Designing an antibody against an archaeal cupin domain-containing protein

Target sequence: MKIINMRDLKEVSSSGERGQVIIIDCINEKDIVLGVREIGPNSMAPKRPHHHPLRQAMFVIEGTGFVTNGIERYRFKPGDFIVIDTNEEHYFESEGERVKMIEVRFP

Starting antibody Fv, with heavy (HC) and light (LC) chains each numbered sequentially: VH: QVQLQQSGAELARPGASVKLSCKATGYTFTSDWMQWVKQRPGQGMEWIGAINPDNGFARYTQKFKGKATLTADKSSSTAFMQLRSLASEDSAVYYCARYKFIGEKSTLDYWGQGTTLTVSS VL: QAVVTQESALTTSPGETVTLTCRSSTGAVTDLHQPNWVQEKPDHLFTGLIGGTSIRIPGVPARFSGSLIGDKAALTITGAQTEDEAIYFCALVINGNLVFGGGTKLTVL

In silico complex, binder last:
Amino acid sequence: MKIINMRDLKEVSSSGERGQVIIIDCINEKDIVLGVREIGPNSMAPKRPHHHPLRQAMFVIEGTGFVTNGIERYRFKPGDFIVIDTNEEHYFESEGERVKMIEVRFP
Amino acid sequence: QVQLQQSGAELARPGASVKLSCKATGYTFTSDWMQWVKQRPGQGMEWIGAINPDNGFARYTQKFKGKATLTADKSSSTAFMQLRSLASEDSAVYYCARYKFIGEKSTLDYWGQGTTLTVSS
Amino acid sequence: QAVVTQESALTTSPGETVTLTCRSSTGAVTDLHQPNWVQEKPDHLFTGLIGGTSIRIPGVPARFSGSLIGDKAALTITGAQTEDEAIYFCALVINGNLVFGGGTKLTVL
């Protein structure tokens, strides 16, 4: 049994054309990912490539924004779960505030 | 103001490839998705796929996976569709259309004039 | 393999109100389907009219309106004009795909 504070975990910055994404992983293994994602204001988090199909769930802690696949666009707010099926293509977009989410990837 | 100018008519033989273009003016090219649509006489319209010009990411309907390839060039504000392994059923008019999100809602607001492709044996 | 169905043809007269409908084989049409209406005039001139069920695209005349009526999306032309003679397509988002109806040929006599 372990208790790990996210402040003690490595932060990885990923920059795109529309702002910065901060990635903080507690677990990053072949079949499971658990971490925190932070998207700056007025920003877009592009799809991250991966070679193994995993299901994905997000839980929104802070901020509002949208998730889109280029045909559909759904607003999210704090307290929302965003459930994404295996290989379902998507992007996250933030509005005027920072967005913070928990990400879980699993079989 | 917003204009989508498509490339001219194409005549091709079966088995060939063609690359169609759609030049955007009057708005920020990278701010909105671009859709591609096929129209055959008497058969209505078929969605081919979408491209995000900001990062080049493309999605395709199942029927057009392997047939169509969507790309975008930010420096020229131009979207492209390549069609490979042409057959007679690929003869159609092809459109690009801007797909703008307003909140959760979407609009197909501006359309190109279409490019006629004829595949003759 | 969703099918989007529209009236094949409708006839109206100048000044009349006409309503075109758009239904889905998968069930009732809702705002989540993002109903879009597009006008085709001769020589492949396509113009967006309505998106997101009821949002009129800038520059589109006020006589065009979009709504949901029962289980269908609807395009209403209030006070049709002779220039409205055209083919009207609806498009719906169904299971992450953009699906077009067969189009309604509107004749204004």

All structures and changes in binding here come from computation, not measurement.

Problem. The first trial changes HC Ser31 to Asp and LC Val93 to Met. The serine has no steady contact, while the valine packs against target Ile71 and Glu72 (residues without HC or LC are the target's). What happens?

Solution. The pair is predicted to diminish binding sharply, leaving the starting design as the incumbent, or best so far. HC Asp31 finds no partner, and LC Met93 touches the same residues as valine. The contacts do not explain the drop.

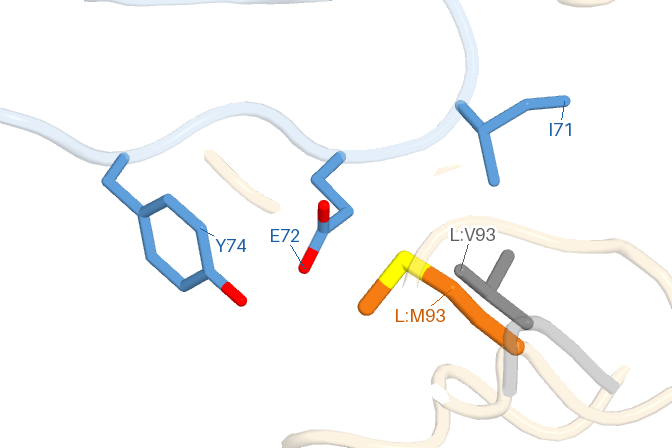
LC Val93 to Met near Ile71, Glu72 and Tyr74, with old side chains gray, new ones orange and target residues blue. Here and below, any dashes link polar atoms that lie close in one sampled model; the discussion ignores those that don't recur across predictions.

Problem. HC Asp54 forms a salt bridge with Arg18 but lies near the like-charged Glu17. HC Gly103 hydrogen-bonds to Arg73 through its backbone. What comes of HC Asp54 to Gln with HC Gly103 to Leu?

Solution. Predicted binding diminishes greatly, and the incumbent stays. No reliable pose emerges. Losing the salt bridge or crowding the glycine's site could be responsible.

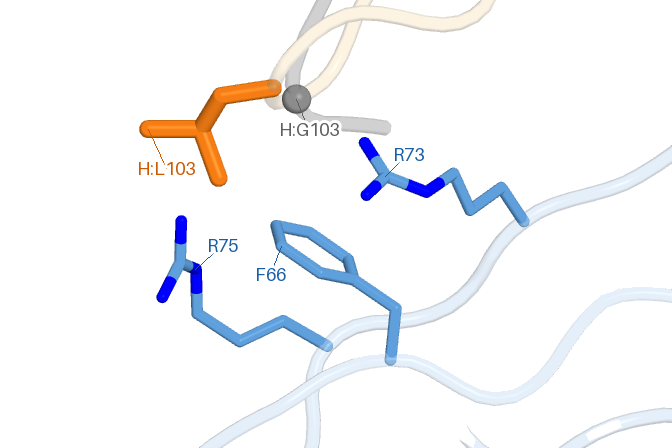
HC Gly103 to Leu, overlaid on the earlier pose, near Phe66, Arg73 and Arg75.

Problem. HC Ala58, in CDR-H2, only grazes Glu89. How does HC Ala58 to Asp fare?

Solution. It is predicted to boost binding and becomes the incumbent. The aspartate forms a salt bridge with Lys47, probably the main gain. Nearby, HC Asn52 now hydrogen-bonds to Tyr91, and HC Asp54 packs on Met44 and escapes Glu17, although HC Lys74 loses its salt bridge to that glutamate.

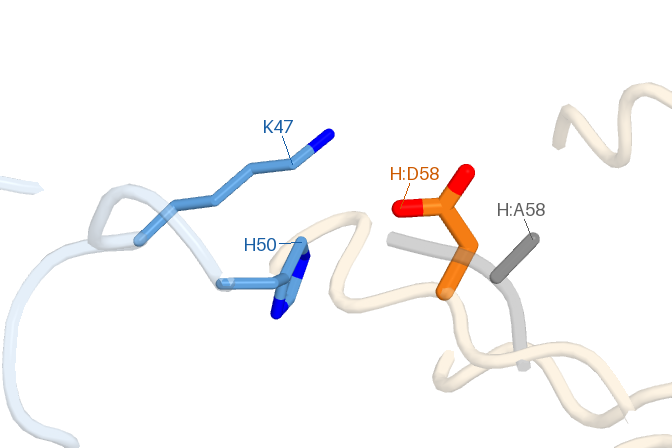
HC Ala58 to Asp near Lys47 and His50.

Problem. HC Gly56 makes a backbone hydrogen bond to Lys47. HC Glu104 lies along Arg73, Tyr74 and Arg75, hydrogen-bonding to the Arg75 backbone. What follows from HC Gly56 to Val and HC Glu104 to Tyr?

Solution. These mutations are predicted to diminish binding severely and are dropped. The valine has no steady contact, the tyrosine merely brushes Phe66 and Arg73, and the HC Asp58 salt bridge disappears. Valine may distort the loop, while tyrosine gives up a charge suited to the arginines.

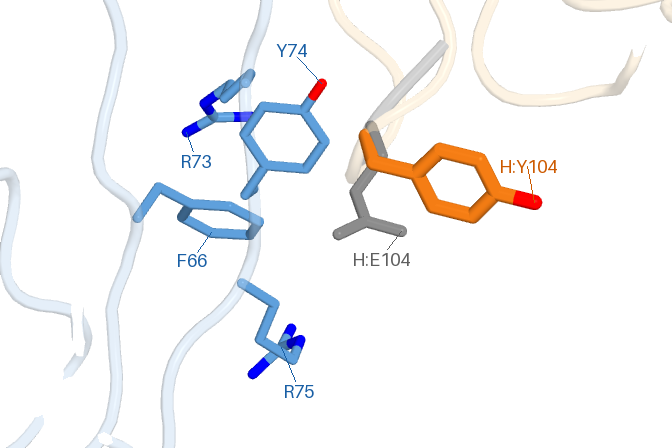
HC Glu104 to Tyr near Phe66, Arg73, Tyr74 and Arg75.

Problem. HC Trp33 rests on Gly70 and Tyr91, and HC Asn55 on Glu17 and Met44. What is the effect of HC Trp33 to Arg plus HC Asn55 to Asp?

Solution. The incumbent holds, as the pair is predicted to diminish binding. The arginine keeps only Gly70, and the aspartate trades its packing for a hydrogen bond to Tyr91. HC Gln35 and HC Trp47 lose hold of Gly70 and Ile71, respectively. Burying new charges may cost more than it returns.

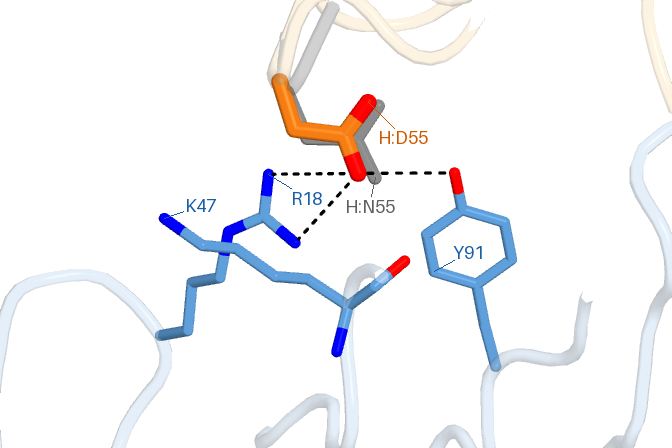
HC Asn55 to Asp near Arg18, Lys47 and Tyr91, with the old binder overlaid on the new pose.

Problem. HC Arg59 packs on Asn69 and Glu89 and hydrogen-bonds to the Asn69 backbone. What if HC Arg59 to Tyr accompanies HC Gly103 to Leu, at the backbone contact with Arg73?

Solution. A steep fall in binding is predicted, with no dependable pose, so neither is kept. Leucine has now appeared in two such results, which casts suspicion on it without clearing the tyrosine.

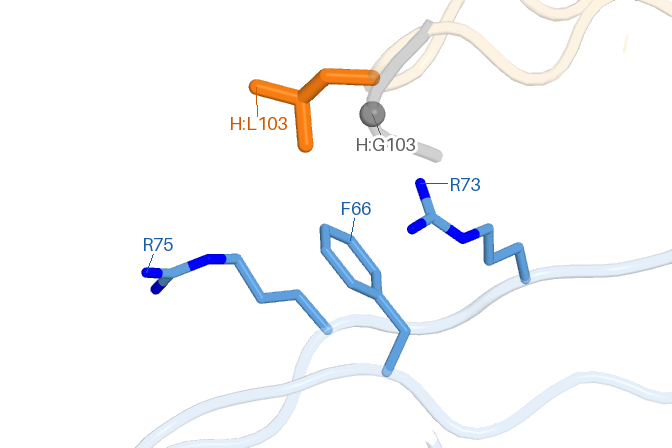
HC Gly103 to Leu near Phe66, Arg73 and Arg75, superimposed on the earlier pose.

Problem. LC Leu98 packs against Ile71. How does LC Leu98 to Met do alongside HC Gly103 to Tyr, next to Arg73?

Solution. This variant is predicted to diminish binding greatly and is set aside. It cannot be placed with confidence. Methionine is a modest change, so the ring replacing glycine seems the likelier cause.

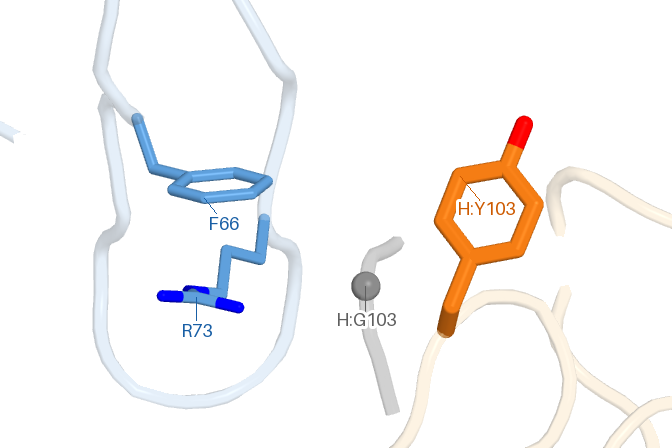
HC Gly103 to Tyr near Phe66 and Arg73, overlaid on the earlier pose.

Problem. HC Tyr99 packs on Gly70 and Ile71 and hydrogen-bonds to the Ile71 backbone, while LC Val93 touches Ile71 and Glu72. What do HC Tyr99 to Pro and LC Val93 to Gln do?

Solution. Computed binding diminishes drastically, and the incumbent remains. No trustworthy pose is found. Proline cannot donate the hydrogen bond and glutamine is polar, so both plausibly spoil the grip on Ile71.

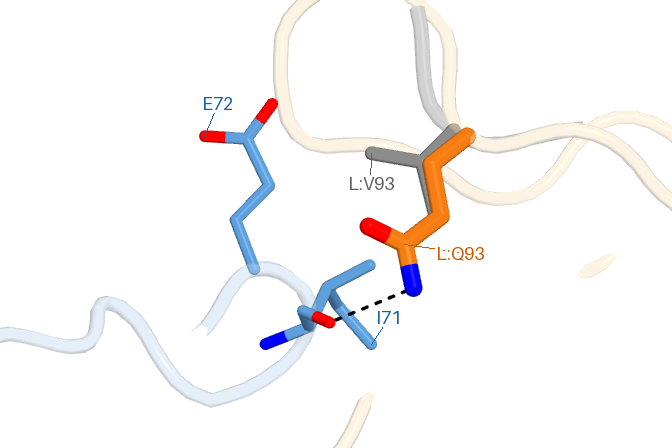
LC Val93 to Gln near Ile71 and Glu72.

Problem. HC Asp54 pairs with Arg18 and packs on Met44. Does HC Asp54 to Glu, one carbon longer, make a difference?

Solution. Predicted binding is essentially unchanged, so aspartate stays. Glutamate keeps both contacts and reaches Glu17, which regains its salt bridge with HC Lys74. Repulsion between the glutamates may offset the added contact.

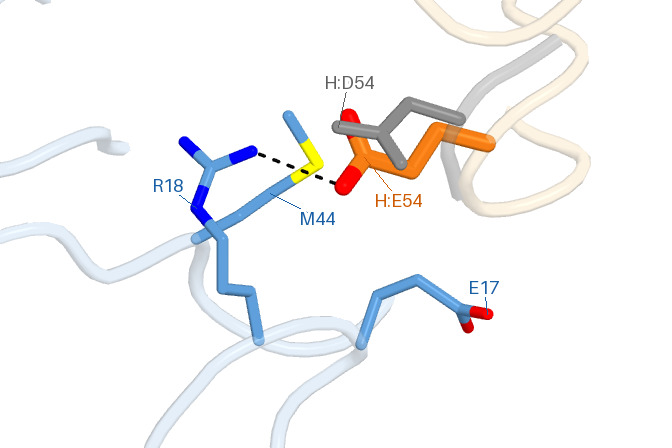
HC Asp54 to Glu near Glu17, Arg18 and Met44.

Problem. HC Asn52 hydrogen-bonds to Tyr91, and HC Asp54 still meets Arg18 and Met44. What about HC Asn52 to Met together with HC Asp54 to Met?

Solution. Together they are predicted to boost binding, giving a new incumbent. Both methionines pack on Met44, HC Met54 also touches Glu17, and the HC Lys74 salt bridge to Glu17 returns. Hydrophobic burial apparently outweighs the lost polar bonds, though neither mutation can be credited alone.

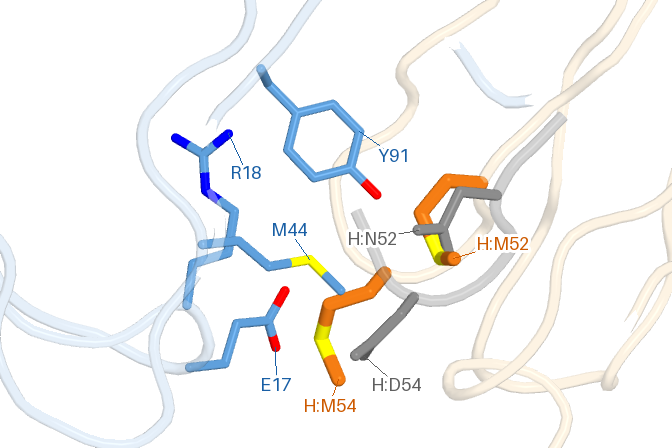
HC Asn52 to Met and HC Asp54 to Met near Glu17, Arg18, Met44 and Tyr91.

Problem. HC Arg59 contacts Asn69 and Glu89, and the HC Gly103 backbone bonds to Arg73. How do HC Arg59 to Gln and HC Gly103 to Glu compare?

Solution. They are predicted to diminish binding substantially and are discarded. The glutamine holds Asn69 but loses Glu89. The glutamate keeps the backbone bond and pairs with Arg75, yet sits near Glu95, and HC Asp58 loses a hydrogen bond to His50. Repulsion and lost contacts may outweigh the new salt bridge.

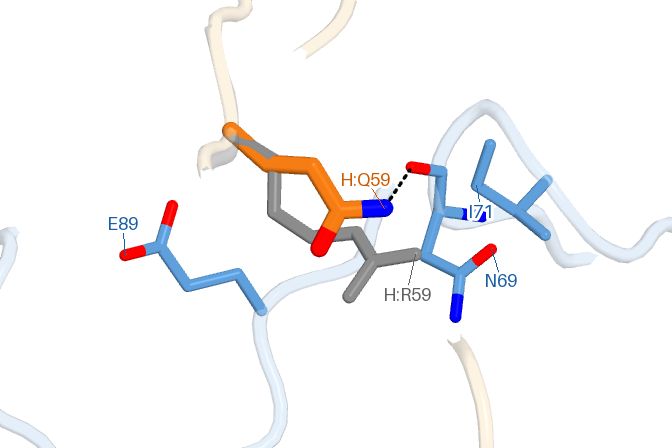
HC Arg59 to Gln near Asn69, Ile71 and Glu89.

Problem. HC Phe57 nestles among Asn69, Glu89, His90 and Tyr91. What does HC Phe57 to Tyr achieve?

Solution. The added hydroxyl is predicted to diminish binding, so phenylalanine stays. Tyrosine packs only on Tyr91, and HC Asn55 loses Met44. This site probably accommodates a polar tip poorly.

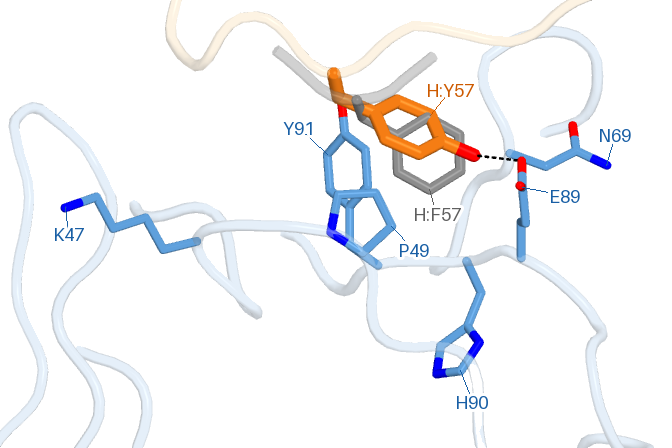
HC Phe57 to Tyr near Lys47, Pro49, Asn69, Glu89, His90 and Tyr91.

Problem. HC Trp33 covers Asn69, Gly70 and Tyr91, whereas HC Ser106 has no steady contact. What results from HC Trp33 to Val and HC Ser106 to Ala?

Solution. A boost in binding is predicted, and this variant becomes the incumbent. The valine only skims Gly70 and Tyr91, and the alanine makes no steady contact. HC Tyr99 loses Gly70, but HC Met52 gains Tyr91 and HC Asn55 hydrogen-bonds to the Ala45 backbone. Removing bulk may let CDR-H2 settle, though the alanine could contribute indirectly.

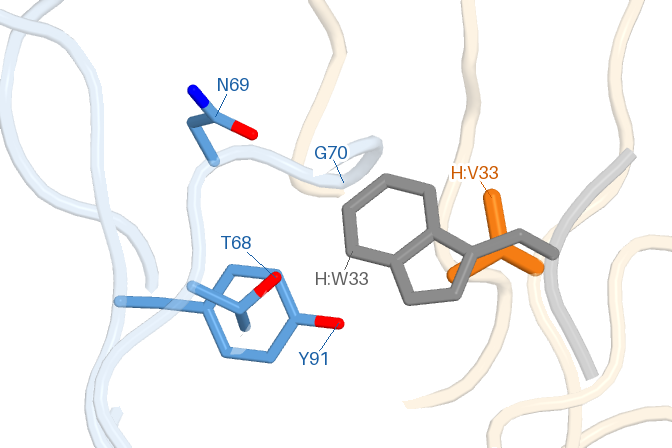
HC Trp33 to Val near Thr68, Asn69, Gly70 and Tyr91.

Problem. HC Tyr99 packs on Ile71 and bonds to its backbone, and HC Phe101 spans Gly70 through Arg73. What happens with HC Tyr99 to Trp and HC Phe101 to Glu?

Solution. The pair is predicted to diminish binding heavily, and the incumbent stands. No credible pose forms. Tryptophan lacks the tyrosine hydroxyl, and glutamate replaces a broad ring with a charge that Glu72 could repel.

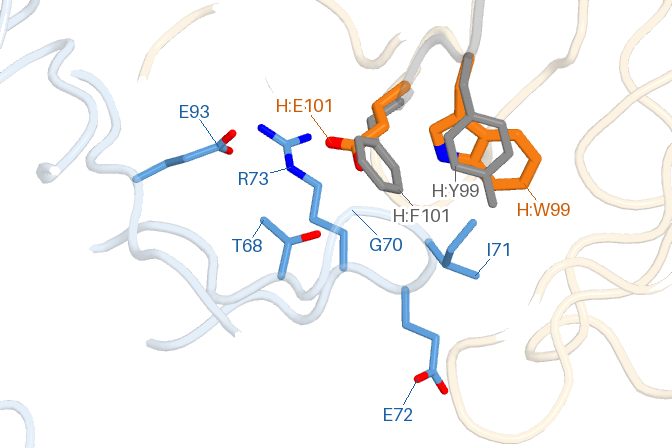
HC Tyr99 to Trp and HC Phe101 to Glu, overlaid on the earlier pose, near Thr68, Gly70, Ile71, Glu72, Arg73 and Glu93.

Problem. With the HC Gly103 backbone on Arg73 and LC Leu98 on Ile71, how do HC Gly103 to Ser and LC Leu98 to Tyr fare?

Solution. Modelled binding diminishes sharply, so both are dropped. The serine keeps the backbone bond and adds a hydrogen bond to Arg75, but the tyrosine hardly reaches Ile71. HC Gln35 and HC Asn55 lose their bonds to the target backbone, suggesting that either mutation may shift the fit.

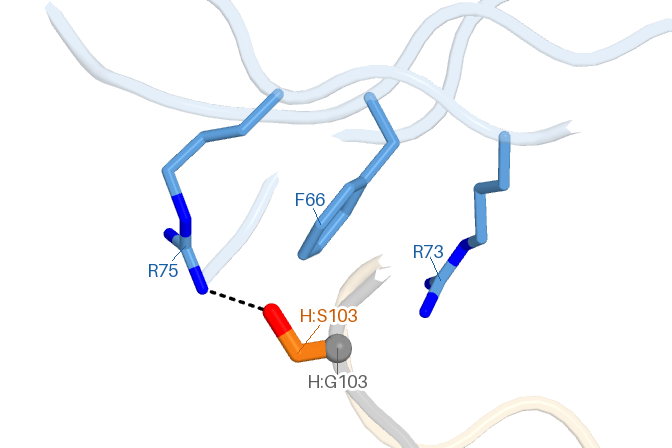
HC Gly103 to Ser near Phe66, Arg73 and Arg75.

Problem. LC Asn97 lightly touches Ile71, and LC Leu98 packs against it. What comes of LC Asn97 to Phe with LC Leu98 to Trp?

Solution. The two rings are predicted to diminish binding greatly and are not kept. They contact Ile71 much as before. HC Arg59 gains a salt bridge with Glu89, but HC Gln35 loses Gly70 and HC Phe101 loses Glu72. The bulk may push this target loop out of position.

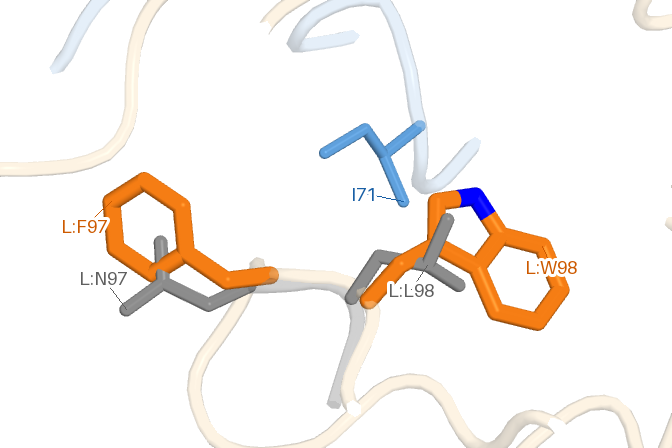
LC Asn97 to Phe and LC Leu98 to Trp near Ile71.

Problem. HC Phe57 now packs on Lys47, Asn69, Glu89, His90 and Tyr91. What does HC Phe57 to Asn do?

Solution. A large loss of binding is predicted, and the incumbent remains. Asparagine packs on and hydrogen-bonds to Tyr91 but abandons the rest. Neighbors gain some packing, while HC Gln35 and HC Asn55 lose their bonds to the target backbone. As with tyrosine, a more polar side chain seems unable to replace the nonpolar ring's fit.

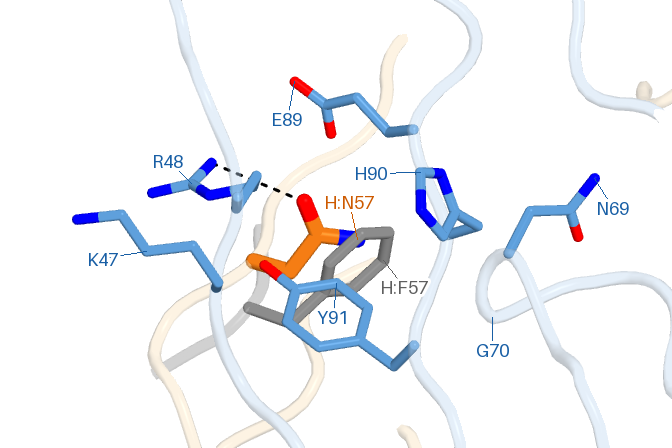
HC Phe57 to Asn near Lys47, Arg48, Asn69, Gly70, Glu89, His90 and Tyr91.

The best design carries HC Trp33 to Val, Asn52 to Met, Asp54 to Met, Ala58 to Asp and Ser106 to Ala. It has a confidently modelled interface and is predicted to bind far better than the start.

Final sequence: VH: QVQLQQSGAELARPGASVKLSCKATGYTFTSDVMQWVKQRPGQGMEWIGAIMPMNGFDRYTQKFKGKATLTADKSSSTAFMQLRSLASEDSAVYYCARYKFIGEKATLDYWGQGTTLTVSS VL: QAVVTQESALTTSPGETVTLTCRSSTGAVTDLHQPNWVQEKPDHLFTGLIGGTSIRIPGVPARFSGSLIGDKAALTITGAQTEDEAIYFCALVINGNLVFGGGTKLTVL

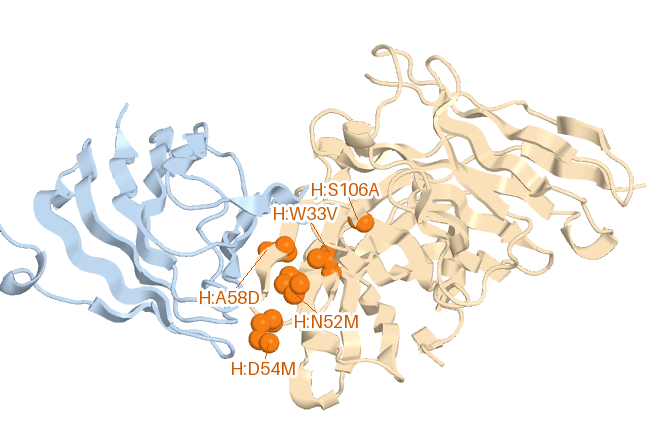
The final complex, with the target pale blue, the binder pale orange and mutated side chains as orange spheres.

The predictions favor a close fit around the target's Asn69 to Arg73 stretch. HC Gln35, Arg59 and Tyr99 hydrogen-bond to its backbone, while HC Trp47, HC Phe101, LC Val93 and LC Leu98 enclose Ile71. Beside it, they favor glycine at HC 103 and glutamate at HC 104 along Arg73 to Arg75.

In CDR-H2, the predictions favor an acid at HC 58 facing Lys47 and phenylalanine at HC 57 against His90 and Tyr91, both supported by single mutations. Paired mutations support methionines at HC 52 and 54 over Met44, and valine at HC 33 alongside alanine at HC 106.

The predictions argue against polar replacements for HC Phe57. Less certainly, because these changes came in pairs, they also disfavor any side chain at HC 103, larger CDR-L3 residues around Ile71, and replacing HC Gly56, Arg59, Tyr99 or Phe101.